User: The target is an anti-anti-sigma factor from Streptomyces: MQVPTQIISAHCVVAFPDVVDIENAPGLRTALQRIIEAHAHTCDALIADLSASRFATATALSVLVEARRQTRRQGMDLYVVVPAPLARKSFVITGLNESIPLYATLGDVPGRTAAPIPAAAPVTAPAARMPRQPGGGHRGECRTEDGGAAGGEDRPAP

The starting design is an 84-residue minibinder: SEAAMMRLLRRVGKSLIKLRDEMIEYAKKEIEKAIGKKNAKAPVKAAKKTVIKQVKGLMRLVMAPYAKNKKARAFEKEVLKKLN

Backbone model:
Amino acid sequence: MQVPTQIISAHCVVAFPDVVDIENAPGLRTALQRIIEAHAHTCDALIADLSASRFATATALSVLVEARRQTRRQGMDLYVVVPAPLARKSFVITGLNESIPLYATLGDVPGRTAAPIPAAAPVTAPAARMPRQPGGGHRGECRTEDGGAAGGEDRPAP
Amino acid sequence: SEAAMMRLLRRVGKSLIKLRDEMIEYAKKEIEKAIGKKNAKAPVKAAKKTVIKQVKGLMRLVMAPYAKNKKARAFEKEVLKKLN
Repeated sequence: MQVPTQIISAHCVVAFPDVVDIENAPGLRTALQRIIEAHAHTCDALIADLSASRFATATALSVLVEARRQTRRQGMDLYVVVPAPLARKSFVITGLNESIPLYATLGDVPGRTAAPIPAAAPVTAPAARMPRQPGGGHRGECRTEDGGAAGGEDRPAP
Repeated sequence: SEAAMMRLLRRVGKSLIKLRDEMIEYAKKEIEKAIGKKNAKAPVKAAKKTVIKQVKGLMRLVMAPYAKNKKARAFEKEVLKKLN
């Protein structure tokens, strides 16, 4: 399973799929284990980015509990970005927000370092990485929602 | 204590029933906005089924630490039935 990953300063940002279900959860767990192992010595934190999620499934929460255990063993913090109010309520009702800090945006996450050492890469900003909120759903929602056909939950609630 | 546990679980159950209703209403409004009310009946029914399944999953997740307690198991069955 391909899991979009980006290093921003000392934070390892992992983009969760909009729905985590029984079919994609094993791949997500394996990918997270590898990502955490690969970056534990160079990153202070893992950021699980649930910006694409309107709802947080029990399966997604279970994946995060497992990731929390691993990040603790390896000396990393775990933060969750979850802008959608209904997705956030899943964490609050289950009590997970008491052990896993929640934020509405990446910019709200504490401990971000100042601008990194000057980038050797061109300063022509790669402006297209995430210009719109996934929750706004400009691209993937109003058309055919079967892009994740192997994912099992091919009929998410709008 | 068992009484404290049951007070917590009753609060969680009420919150999950409310969350189910909020998720269904959100999904209904979004479907109706996208395709109009007369086309929305079947997709809304499907979305309701999906939401109920998801909220039942949250209830099961909360109840897992209490799996050996008979009162907690009975309460879980009650809430899962109410979520339908």

Where do they meet?

Reply: All structures and binding outcomes described here are computed predictions, not measurements. The binder sets two helices against a largely nonpolar patch. On its first helix, S15, L16 and L19 gather around target I93, and L19 also touches target K89, which forms a salt bridge with binder E22. Binder M23 meets target F55, and binder Y26 lies against target R54 and L86.

On the binder's second helix, Q54 touches target T57, L58 sits among target A58, L61 and S90, and V62 meets target T94. The binder's own L61 rests against the target's L61.

User: Does the swap L58D in the binder damage binding?

Reply: It does; predicted binding suffers badly. The leucine fits against target A58, L61 and S90, whereas the aspartate mutant has no reliable placement on the target. Burying a short, charged side chain in these mostly nonpolar surroundings is probably too costly. The start remains the working design, the best so far and the base for the next mutant.

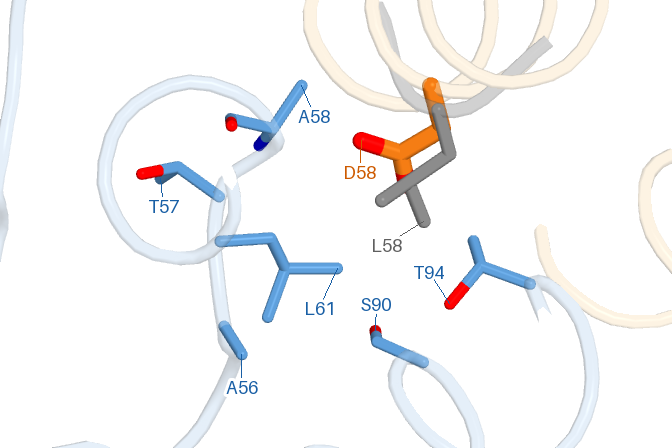
L58D laid onto the earlier pose near target A58, L61 and S90, with the old side chain gray, the new one orange and target residues blue. These views use one predicted model apiece and draw its polar contacts as dashes; the text goes by what most predictions agree on, which may be fewer bonds.

User: Is the A27K mutant a stronger binder than the working design?

Reply: No, it is predicted to be weaker. Neither alanine nor lysine at this first-helix position keeps a consistent contact with the target, but the binder shifts. A long, charged side chain may be awkward to accommodate here, though the contacts don't establish that.

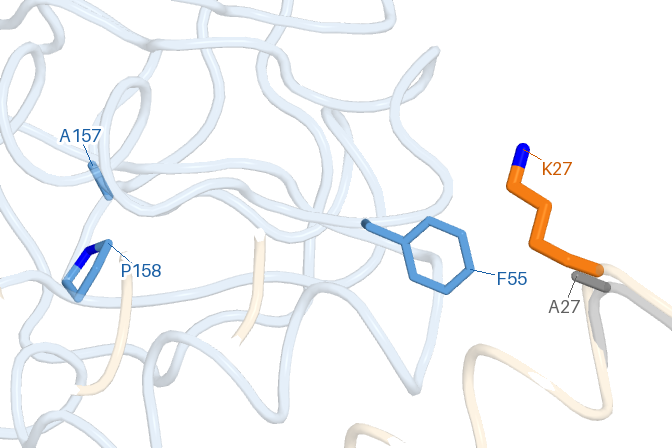
A27K with target F55, A157 and P158.

User: Would the binder bind better or worse after L19I?

Reply: Much worse, according to the prediction. Leucine lies against target K89 and I93, and with isoleucine the binding arrangement becomes uncertain. The two are equal in size and both hydrophobic, so shape is the likely issue: isoleucine branches immediately next to the backbone.

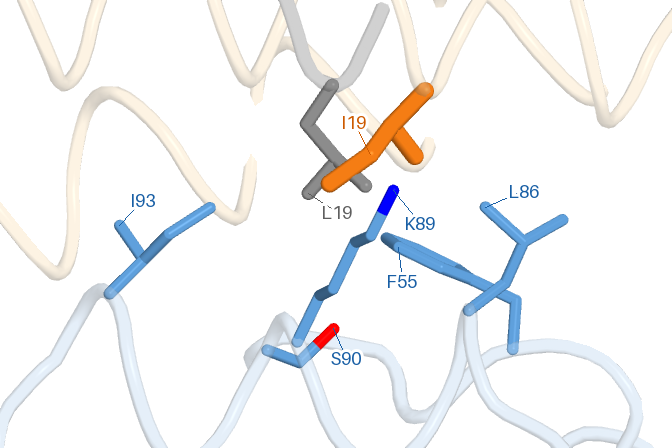
L19I among target F55, L86, K89, S90 and I93.

User: Is binding preserved, improved or reduced following S15V?

Reply: Sharply reduced, as modelled. The small serine sits against target I93, while the valine mutant finds no dependable docking position. Valine might seem a natural partner for isoleucine, but there may be too little room for its branched side chain.

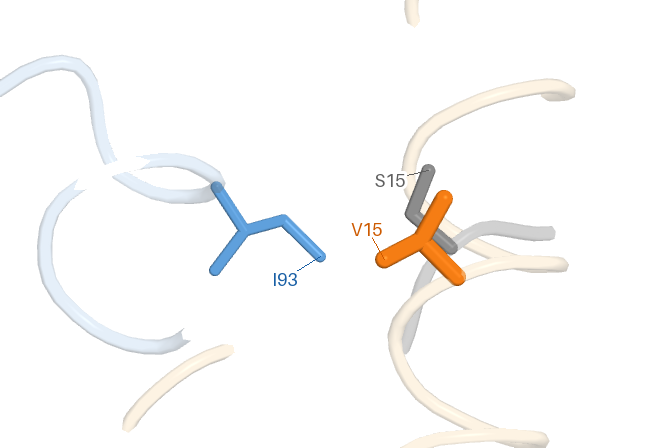
S15V beside target I93.

User: What does L8R do to the binder's affinity?

Reply: It raises predicted affinity greatly, and L8R enters the working design. Neither residue at this first-helix position holds a lasting contact with the target, yet the binder shifts and its L58 now also reaches target T94. Arginine may offer longer-range attraction to acidic target residues, or suit an exposed position better than leucine, but no direct contact at position 8 explains the gain.

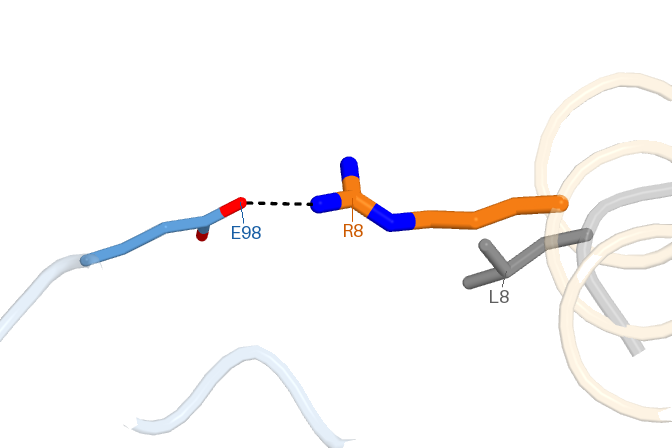
L8R with target E98.

User: Does L19M harm binding?

Reply: Yes, predicted binding suffers heavily. Methionine keeps leucine's contacts with target K89 and I93 and adds target L86 and S90. Elsewhere, binder M23 gains target L86, while binder Y26 loses a contact it has with target F55 in the working design. Together with L19I, this suggests that leucine's particular shape matters more than how much surface the side chain reaches.

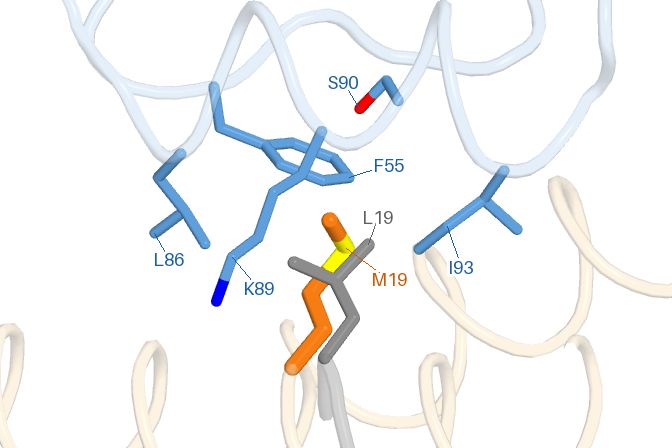
L19M among target F55, L86, K89, S90 and I93.

User: Does the L58K mutant bind more strongly than the working design?

Reply: No, it is expected to bind more weakly. Leucine touches target A58, L61, S90 and T94. In a shifted pose, lysine gives up T94, adds target T57, and hydrogen bonds to target S90 and the backbone of target A56. Those bonds probably fail to repay the cost of taking a charge out of water, which fits the aspartate result too.

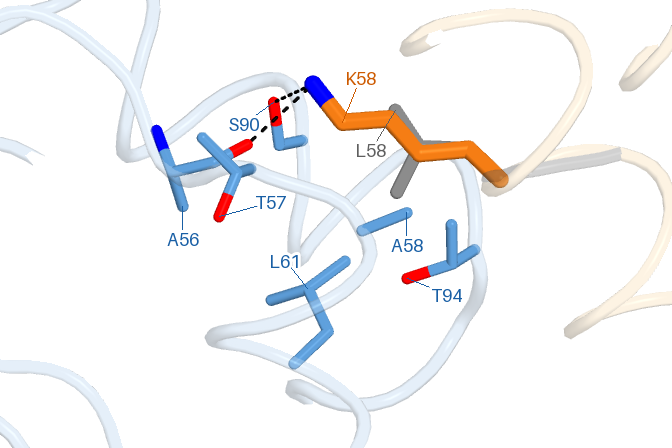
L58K near target A56, T57, A58, L61 and S90, with the old binder laid onto the new pose.

User: Would binding be better or worse with E22V?

Reply: Worse, the prediction suggests. Glutamate rests on target L86 and pairs with the positive charge of target K89. Valine cannot form that salt bridge, and it meets target F55 and I93 in a different binding arrangement. The charge pair plausibly helps hold the first helix in register.

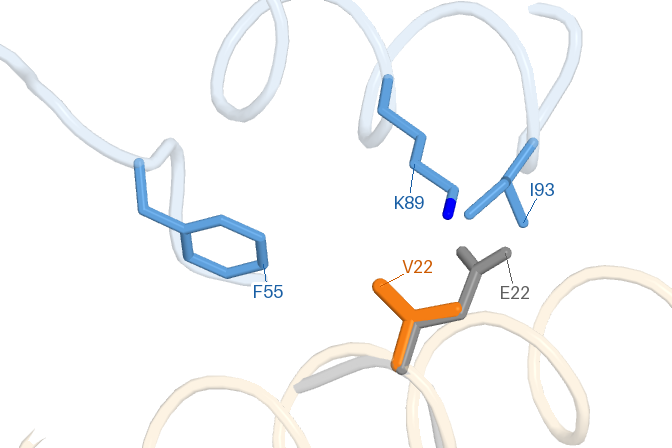
E22V with target F55, K89 and I93, the old binder overlaid on the new pose.

User: Does L16V leave binding preserved, improved or reduced?

Reply: Reduced, by a large predicted margin. Valine still touches target I93, as leucine does. However, binder Y26 loses target F55, binder Q54 picks it up, and binder L61 gains target A58. The shorter side chain, which is also less suited to a helix, may disturb how the whole interface seats.

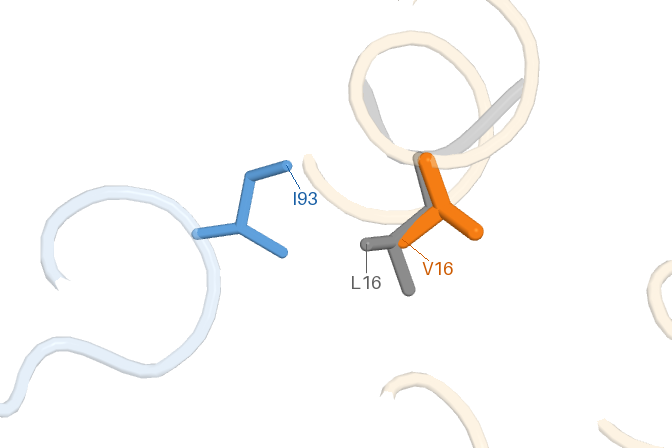
L16V beside target I93.

User: How does the binder swap L61I affect affinity?

Reply: Not meaningfully; predicted affinity holds steady. Isoleucine retains leucine's contact with target L61 and adds target A58 and T94, while binder Q54 gains a hydrogen bond to the backbone of target A58. The added contacts bring no clear advantage, so the working design keeps leucine.

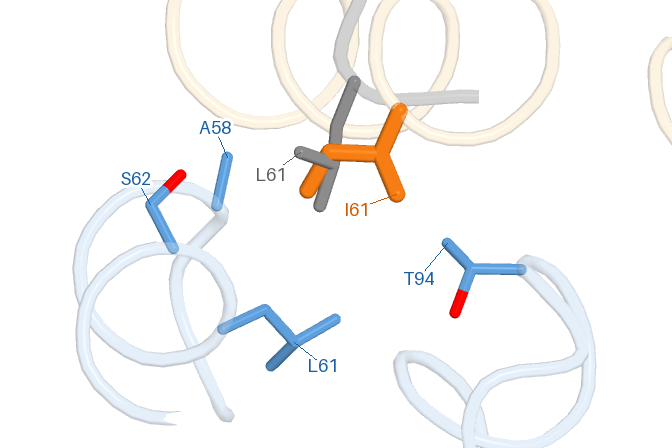
Binder L61I near target A58, L61, S62 and T94.

User: Is V44I damaging to binding?

Reply: It isn't; modelled binding is stable. Position 44 lies on the binder's second helix, and neither valine nor isoleucine engages the target consistently. An extra methyl group there seems to matter little, and the swap is not kept.

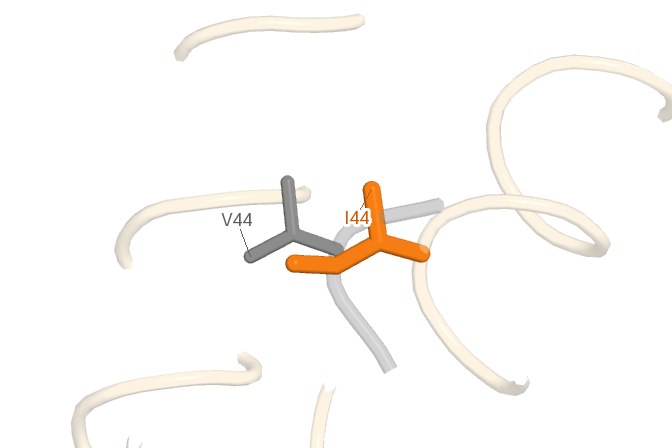
V44I, with no target residue close enough to draw.

User: Is the A27S mutant a stronger binder than the working design?

Reply: Yes, it is predicted to be stronger, and A27S joins L8R in the working design. Alanine makes no regular contact, whereas serine just grazes target F55, and binder L19 gains target L86. Given the lysine result, a small side chain may let this edge of the interface settle, though so faint a touch is only a partial explanation.

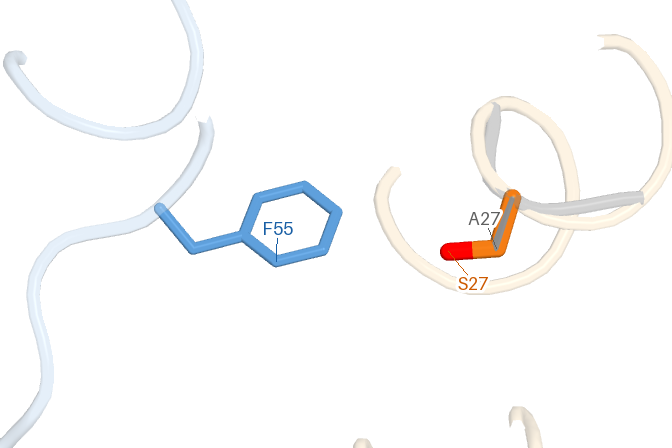
A27S beside target F55, with the old binder laid onto the new pose.

User: With serine in place, would the binder bind better or worse after L61I?

Reply: Worse, in this prediction. Isoleucine again extends from target L61 to A58 and T94, and binder Q54 again bonds to the backbone of target A58. This time, binder L19 also loses the contact with target L86 that arrives with A27S. The swap may undo part of that gain, which would explain why it is neutral in one background and costly in another.

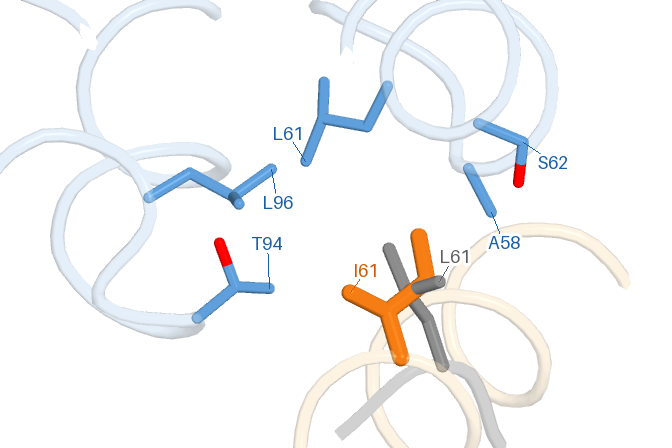
Binder L61I near target A58, L61, S62, T94 and L96.

User: Is binding preserved, improved or reduced after V12L?

Reply: Predicted binding is greatly reduced. Both valine and leucine only brush target I93 from the first helix, but binder L19 loses target L86 and binder L58 loses target T94. Extra bulk at the rim may nudge both helices out of their preferred fit.

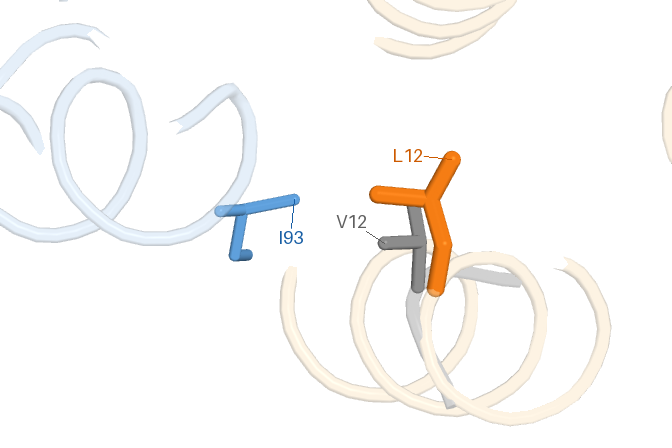
V12L beside target I93.

User: What does the binder swap L61F do to affinity?

Reply: It raises the computed affinity, so the working design takes on L61F. Phenylalanine keeps the contact with target L61 and extends to target S62 and T94, although binder L58 lets go of T94. Isoleucine also reaches T94 without benefit, so the advantage probably lies in how the broad, flat ring covers this surface toward S62.

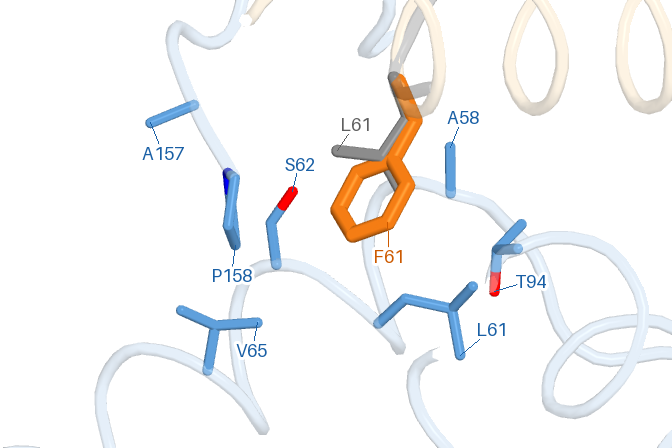
Binder L61F near target A58, L61, S62, V65 and T94, the old binder overlaid on the new pose.

User: Does M23Q damage binding?

Reply: It does, and the predicted loss is large. Methionine lies against target F55. With glutamine the binder docks differently, and the new side chain meets target T57 and A58, hydrogen bonding to the latter's backbone. A polar amide is probably a poor substitute for a flexible, nonpolar partner to the aromatic ring.

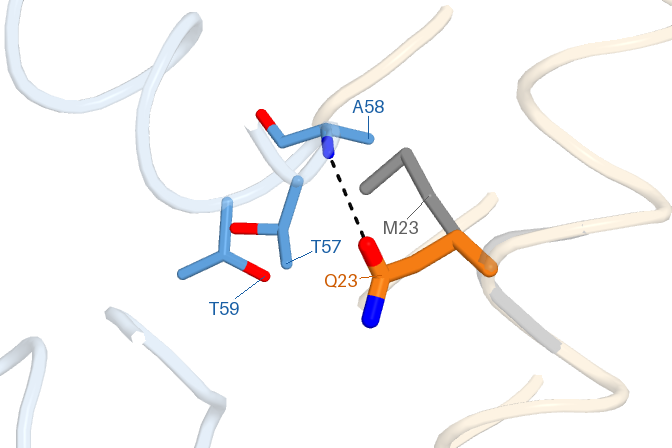
M23Q with target T57, A58 and T59, the old binder laid onto the new pose.

User: Does V44I make a stronger binder of the current working design?

Reply: No, the two are predicted to be about equivalent. As before, neither side chain has a persistent contact with the target, and valine stays.

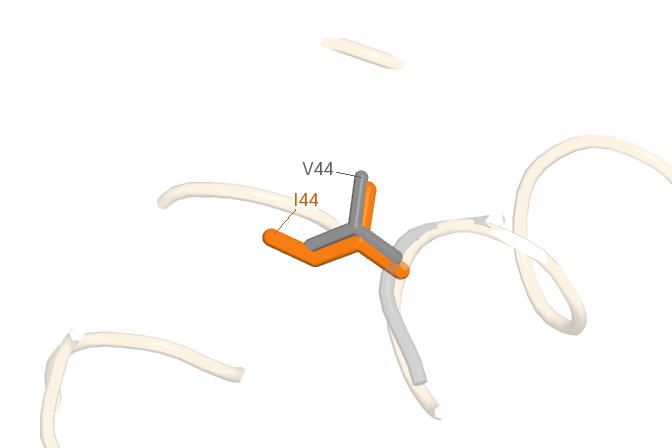
V44I, with no target residue near enough to show.

User: Which design comes out best overall?

Reply: The L8R/A27S/L61F mutant, which has a confidently modelled interface and is predicted to bind far better than the start: SEAAMMRRLRRVGKSLIKLRDEMIEYSKKEIEKAIGKKNAKAPVKAAKKTVIKQVKGLMRFVMAPYAKNKKARAFEKEVLKKLN

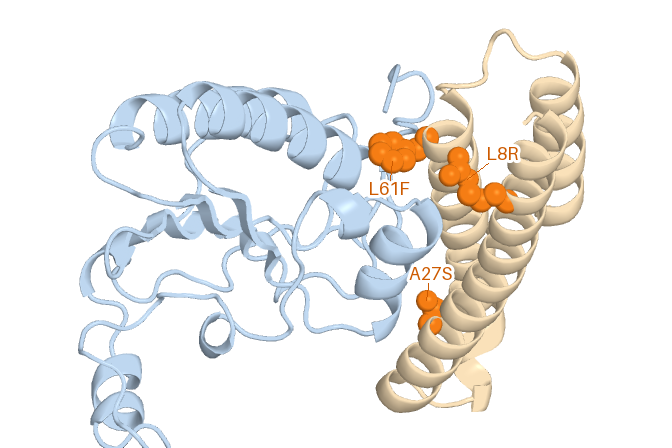
The whole final complex, with the target pale blue, the binder pale orange and the side chains changed by L8R/A27S/L61F as orange spheres.

User: What does this target want from a binder?

Reply: The predictions favor closely fitted nonpolar packing, supported by a salt bridge. On the binder's first helix, that means a small S15 and leucines at 16 and 19 around target I93, an acidic E22 opposite target K89, and a nonpolar M23 against target F55. Binder Y26 covers target R54, F55 and L86, though no swap tests it. At the margins, the binder does best with arginine at 8, valine at 12 and serine at 27.

On the second helix, the predictions favor leucine at 58 against target A58 and S90, and an aromatic ring at 61 across target L61, S62 and T94. Binder Q54 and V62, also untested, complete the interface at target T57 and T94.

They disfavor charge at binder position 58, lysine at 27, glutamine at 23, loss of the acid at 22, and extra bulk at 12 or 15. Even conservative replacements for the leucines at 16 and 19 carry large predicted losses, so the shape of a side chain appears to matter here as much as its hydrophobicity.